# Shaping a nanobody against a winged helix-turn-helix protein

The target is a winged helix-turn-helix domain-containing protein from Streptomyces: MRSDGLMRLLGRTRASVLTQVARHRTQTTSDVANATGITLPSASYQLGVLRDGGLVASRRAGQYVQHSLTALGHRLLDADTGDAIGFRRDTEALV

The starting nanobody, numbered sequentially along its chain, is: EVQLVESGGGQVETGGSLRLSCQASGSDFEDLTMAWFRQRPGKEREFVATIYMVTRSKTYGSSVKGRFTISRDNAKSTVYLQMNSLKPEDTAVYYCYAKSVFESSWGQGTQVTVSS

Predicted starting complex, target first:
Amino acid sequence: MRSDGLMRLLGRTRASVLTQVARHRTQTTSDVANATGITLPSASYQLGVLRDGGLVASRRAGQYVQHSLTALGHRLLDADTGDAIGFRRDTEALV
Amino acid sequence: EVQLVESGGGQVETGGSLRLSCQASGSDFEDLTMAWFRQRPGKEREFVATIYMVTRSKTYGSSVKGRFTISRDNAKSTVYLQMNSLKPEDTAVYYCYAKSVFESSWGQGTQVTVSS
Repeated sequence: MRSDGLMRLLGRTRASVLTQVARHRTQTTSDVANATGITLPSASYQLGVLRDGGLVASRRAGQYVQHSLTALGHRLLDADTGDAIGFRRDTEALV
Repeated sequence: EVQLVESGGGQVETGGSLRLSCQASGSDFEDLTMAWFRQRPGKEREFVATIYMVTRSKTYGSSVKGRFTISRDNAKSTVYLQMNSLKPEDTAVYYCYAKSVFESSWGQGTQVTVSS
């Protein structure tokens, strides 16, 4: 994967939202909107797409919805940033 | 754009230790997967170690596993490479590398020389 492959696949806004969700264990939709500089409806839409894709999980916490990264979301972000490093050539496990 | 400043290189005898540091700025450090590479004399740049942005898991090149340790301090926006049991073949310019979803950057490198 090229160094900007995930950004090109998702688009800048959606990639920014995904990265923001990764920063903390849980965040509200308002937290994500404020941090990424987009409107609340836009953040809600982007989080919905990421949830439908299995990258974000959402849970009701009182009157707020909290969002967190799924295991798949964790692996996708690490794979994107790790593949750009040329990882496969030199990462043999030594036991 | 992320900027990287390495430090801690120098000369050391075989069997010695050094700790390299790389301080990142210009981007949120928690969004960065951090890595070390090296270029030995006459050779291509090769992978040394990675610490991932999300899982914090670590991977190492086969020639350094068990001797080198990568770590990060998010409060100081710094990644470290602890190099133990150094050998003459570890002589190289060591480069810090940072990657986010949006960008990547290289440090300018720091020389490590391991003498017999």

Every structure and binding outcome here is predicted by modeling, not measured.

## Across the three binding loops

What happens if we change the nanobody's Met53 to Ser, in CDR2? The starting design cannot be placed reliably on the target, so none of its residues has known contacts. The mutant is predicted to be deleterious, and the start remains the running best. Serine's contacts are also unknown, though losing a long hydrophobic side chain may be the cost.

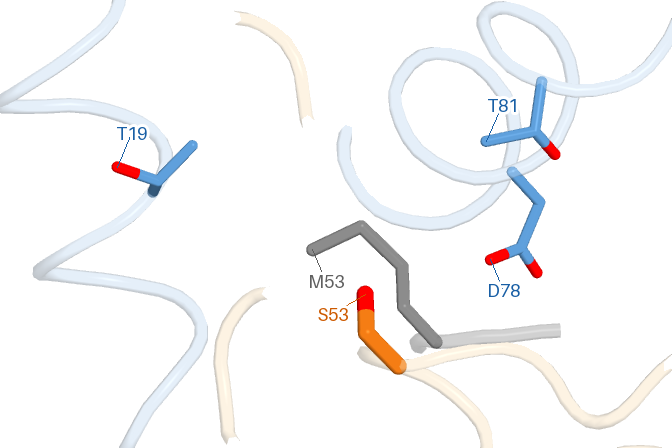
Met53 to Ser, with the old side chain gray, the new one orange, and target residues Thr19, Asp78 and Thr81 blue. In every panel, a dashed line is a polar contact in that particular model; the text counts only contacts that most of the models share.

How does Ala35 to Pro fare, at the end of CDR1? It is predicted to be neutral and is not kept. Proline restricts the backbone but finds no lasting contact with the target.

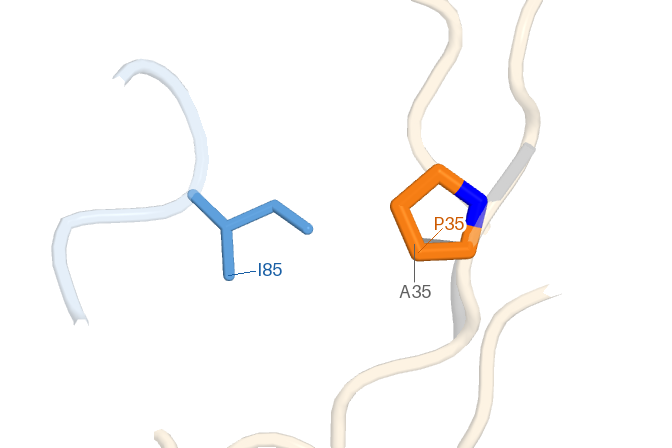
Ala35 to Pro, shown with target Ile85.

In CDR3, what comes of enlarging Val101 to Phe? Predicted affinity decreases. The mutant's placement is uncertain, so we can only suspect that an aromatic ring needs more room than this position offers.

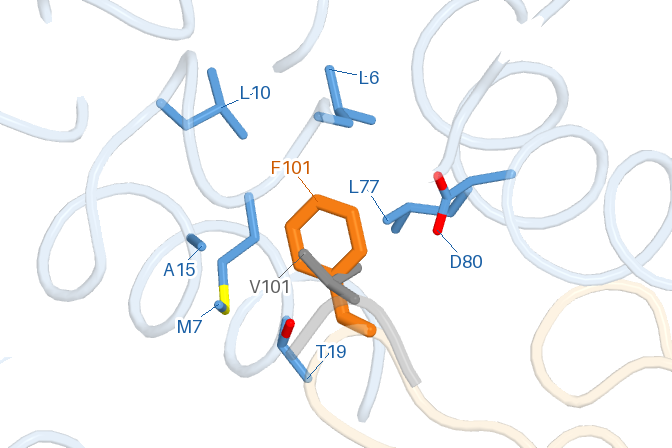
Val101 to Phe, with target residues including Leu6, Met7 and Leu10.

What about two changes together, Asp31 to Thr in CDR1 and Phe102 to Leu in CDR3? The pair underperforms in silico. A negative charge and an aromatic ring disappear at once, and without a dependable structure we cannot say which loss matters.

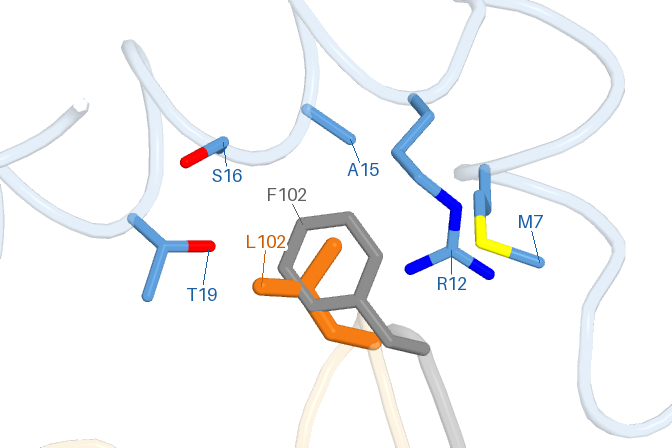
Phe102 to Leu, with target Met7, Arg12, Ala15, Ser16 and Thr19.

How does the calculation treat Lys99 to Tyr, in CDR3? It disfavors the change. A flexible, positive side chain becomes a stiff, uncharged one, but no trustworthy contacts explain the result.

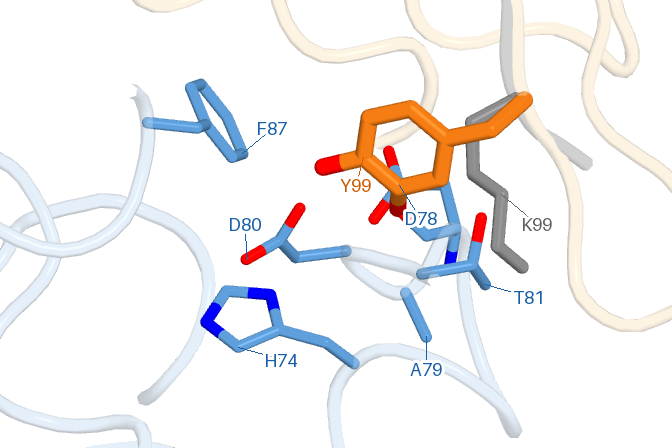
Lys99 to Tyr, with the old binder laid onto the new pose and target residues including Asp78, Asp80 and Thr81.

Suppose we combine Tyr52 to Met in CDR2 with Ser104 to Arg in CDR3? Predicted binding stays about the same, and neither change is carried forward. The complex is still poorly defined, and the two effects could be small or could cancel.

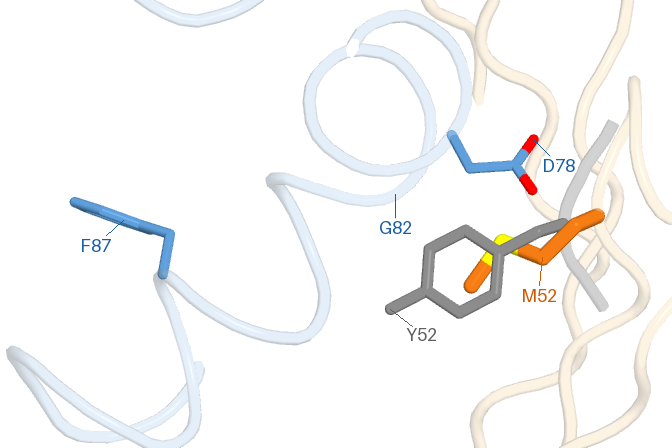
Tyr52 to Met, shown with target Asp78, Gly82 and Phe87.

What does Ser100 to Ile do in CDR3? It is predicted to diminish binding. No clear binding arrangement emerges, but a bulky, branched residue might restrict a loop shape that serine allows.

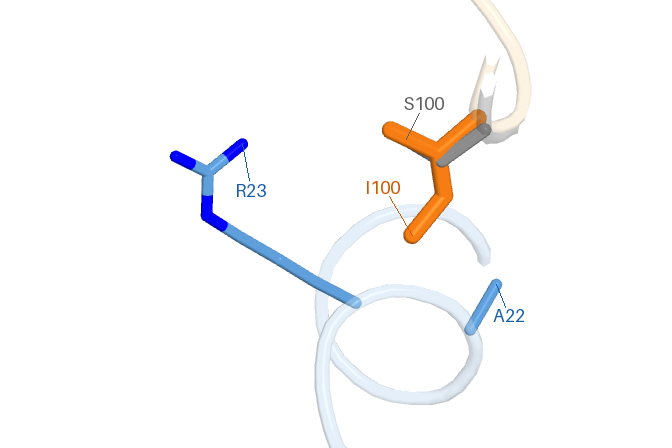
Ser100 to Ile, with the old binder overlaid on the new pose, alongside target Ala22 and Arg23.

And Tyr97 to Gln, at the base of the same loop? This mutant is disfavored by the calculation. Glutamine can still form hydrogen bonds, so the missing ring is a plausible cause, though the model is too uncertain to show it.

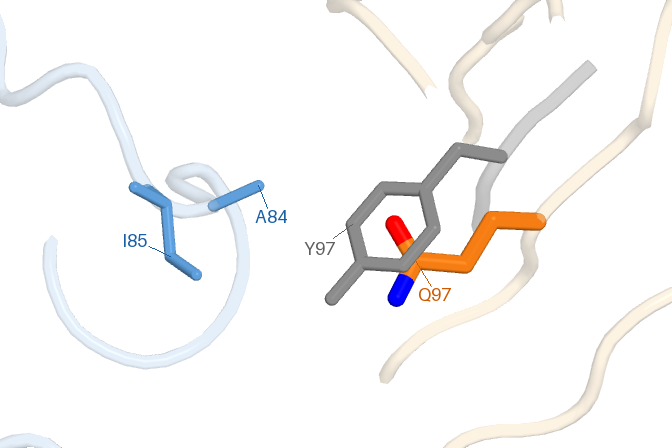
Tyr97 to Gln, shown with target Ala84 and Ile85.

## Polar positions in CDR1 and CDR2

With the start still the running best, what follows from lengthening Asp31 to Glu? Predicted affinity is essentially unchanged, so aspartate stays. The contacts remain unresolved, but keeping the negative charge may be what makes the extra carbon tolerable.

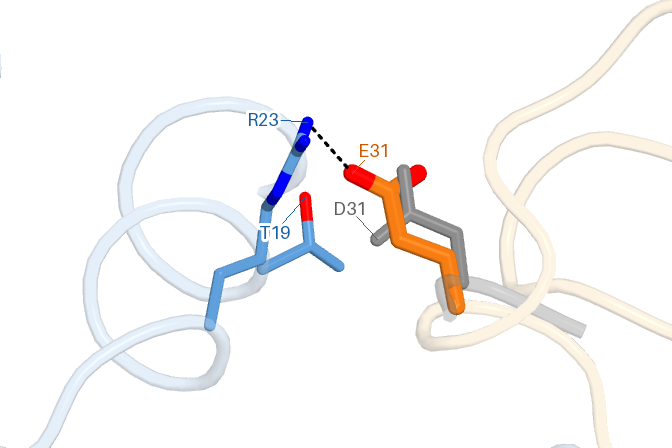
Asp31 to Glu, shown with target Thr19 and Arg23.

What if we instead change Asp31 to Trp? The mutant is predicted to be deleterious, again without a reliable placement. Both mutants that remove this acid fall behind, while glutamate holds level. That suggests a preference for negative charge, although tryptophan also adds bulk and threonine comes with a second change.

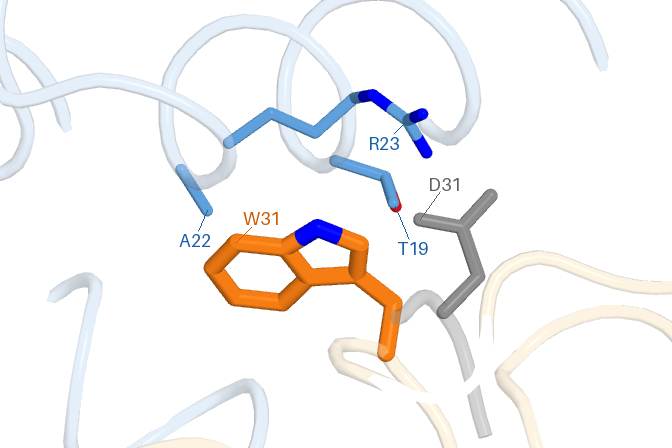
Asp31 to Trp, with target Thr19, Ala22 and Arg23.

Over in CDR2, how does Thr59 to Arg compare? It is neutral in silico and is set aside. Arginine can pair with acidic residues, but the model establishes no such partner.

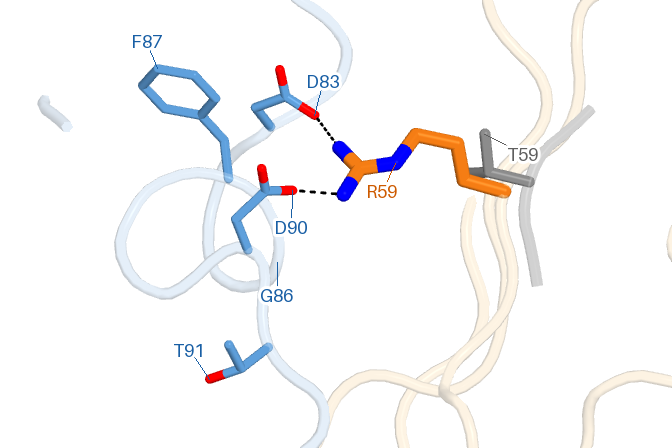
Thr59 to Arg, with target residues including Asp83, Phe87 and Asp90.

## The CDR3 loop

What would you expect from Ser100 to Lys? Predicted affinity falls, and the nanobody's position stays unsettled. Since hydrophobic isoleucine and charged lysine both underperform, size may matter more here than polarity.

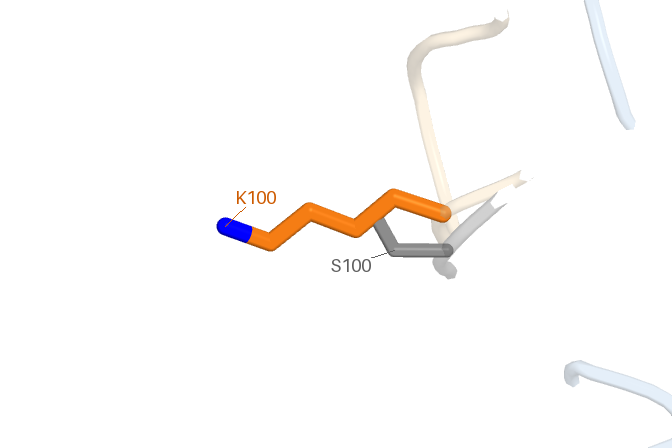
Ser100 to Lys, with the old binder laid onto the new pose and no target residue close enough to draw.

## Around binder positions 28 and 55

Does a positive charge make a difference in CDR2, with Thr55 to Lys? The change is predicted to be neutral, leaving the running best as it is. There are no dependable contacts to tell us why.

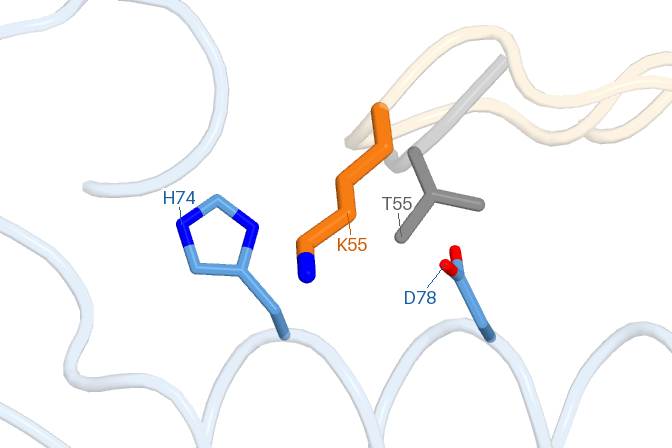
Thr55 to Lys, shown with target His74 and Asp78.

What about removing a charge from CDR1, with Asp28 to Ser? Predicted binding hardly moves, and the change is dropped. Serine does form a hydrogen bond to target Arg23, a reminder that a modeled hydrogen bond need not bring a net gain.

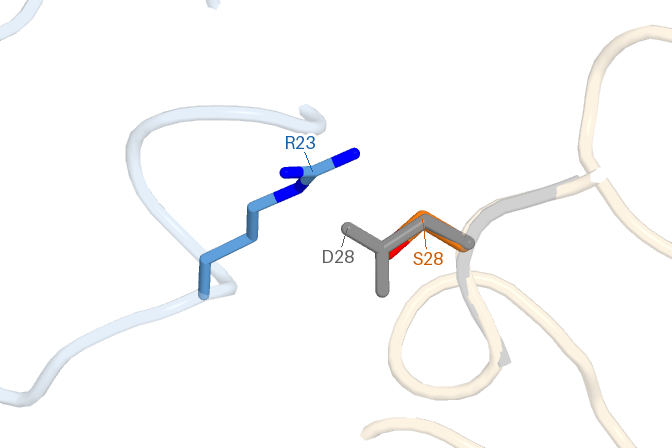
Asp28 to Ser, shown with target Arg23.

How does Asp28 to Val fare at the same spot? It outperforms the start in silico and becomes the running best. Valine rests against target Arg23, whose long side chain offers nonpolar surface as well as charge. Serine also removes the acid and gains nothing, so the benefit probably comes from valine's hydrophobic packing or its branched shape.

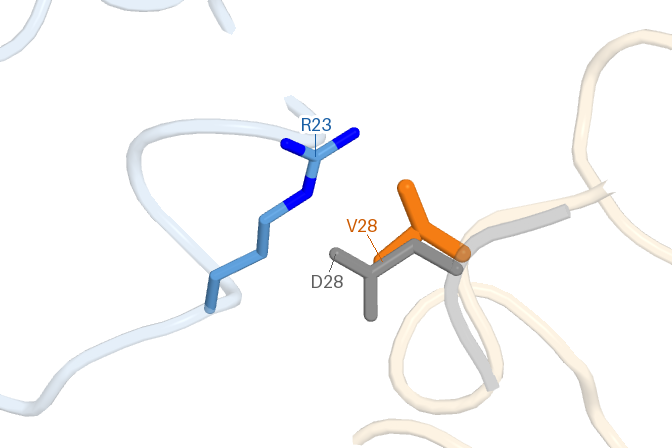
Asp28 to Val, shown with target Arg23.

In this running best, the binder's Thr55 lies against target Asp78 and makes both backbone and side-chain hydrogen bonds with it. What happens on trimming Thr55 to Ser? The change is predicted to boost binding, and it joins Val28 in the running best. Serine keeps the hydrogen bonding while the packing contact goes. Perhaps the hydroxyl approaches the acid more comfortably without threonine's methyl group. The neutral result for lysine comes from the starting design, where these bonds may not be formed.

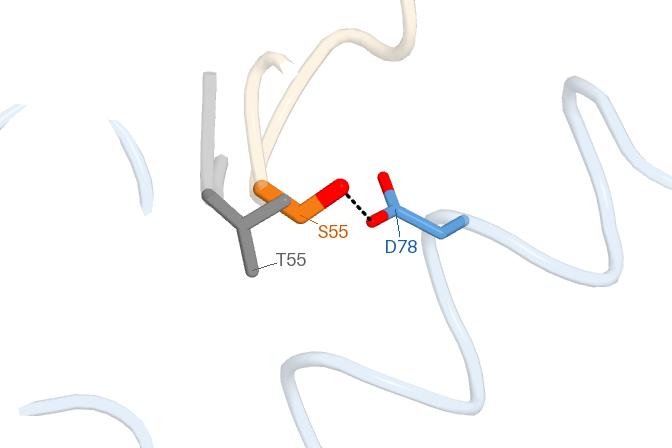
Thr55 to Ser, shown with target Asp78.

Neither Glu30 nor Leu32 in CDR1 makes a consistent contact with the target. What, then, do Glu30 to Ser and Leu32 to Tyr do together? Predicted affinity increases greatly, and both changes are kept. Ser30 only grazes target Arg23, and Tyr32 has no regular partner on the target. The gains appear elsewhere: binder Thr33 now sits against target Gly82, and binder Ala35 against target Ile85. The pair may act indirectly, reshaping the loop or shifting how the nanobody sits, and neither change can be credited alone.

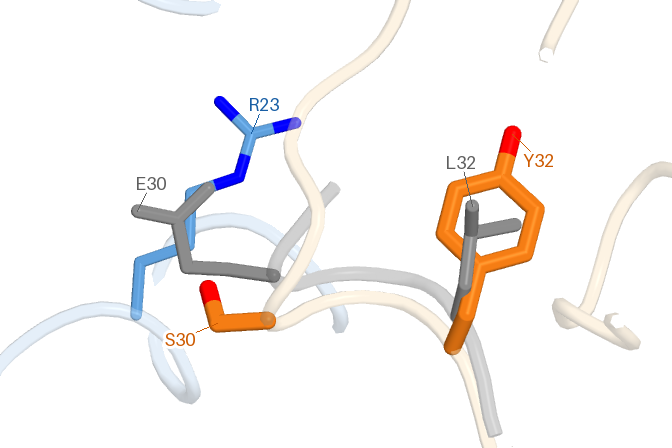
Glu30 to Ser and Leu32 to Tyr, shown with target Arg23.

## The interface as a whole

The overall best carries Asp28 to Val, Glu30 to Ser, Leu32 to Tyr and Thr55 to Ser. It far outperforms the start in silico, and its interface is modeled with confidence.

Its sequence is: EVQLVESGGGQVETGGSLRLSCQASGSVFSDYTMAWFRQRPGKEREFVATIYMVSRSKTYGSSVKGRFTISRDNAKSTVYLQMNSLKPEDTAVYYCYAKSVFESSWGQGTQVTVSS

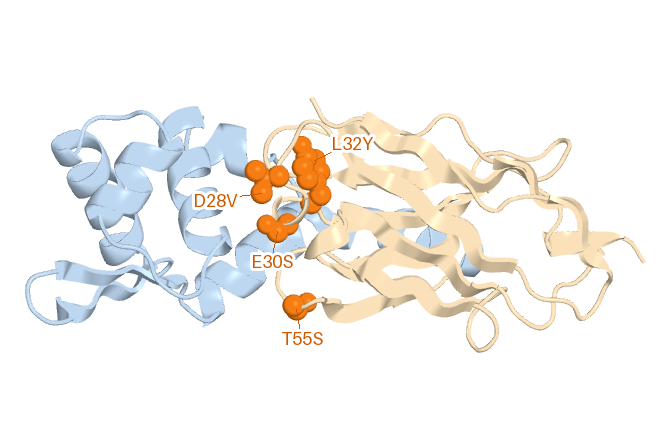
The whole final complex, with the target pale blue, the binder pale orange, and side chains that differ from the start as orange spheres.

So what does this helical site want from a binder? The predictions favor hydrophobic packing combined with a few well-matched polar groups. At target Arg23, they favor a compact hydrophobic residue at binder position 28 and an acid at 31. Asp31 forms a salt bridge with that arginine in the final model, which fits the tolerance for glutamate.

In CDR2, they favor a small hydroxyl side chain at 55 for hydrogen bonding to target Asp78. Beside it, binder Met53 and Val54 cover target Leu77, and binder Tyr52 hydrogen-bonds to target Asp83. Target Thr81 meets binder Thr33, Met53 and Lys99.

The nonpolar patches look worth preserving. Binder Ala35, Tyr97 and the framework residues Phe37 and Phe47 gather around target Ile85. Binder Val101 lies on target Leu6 and Met7, while binder Phe102 reaches target Met7, Arg12, Ala15 and Ser16. The predictions also favor binder Ser30 and Tyr32 as a pair, despite their scant direct contact.

As for what to avoid, the calculations on the starting design argue against large side chains at binder positions 100 and 101, tryptophan at 31, tyrosine at 99, and trading Met53 or Tyr97 for a smaller polar residue.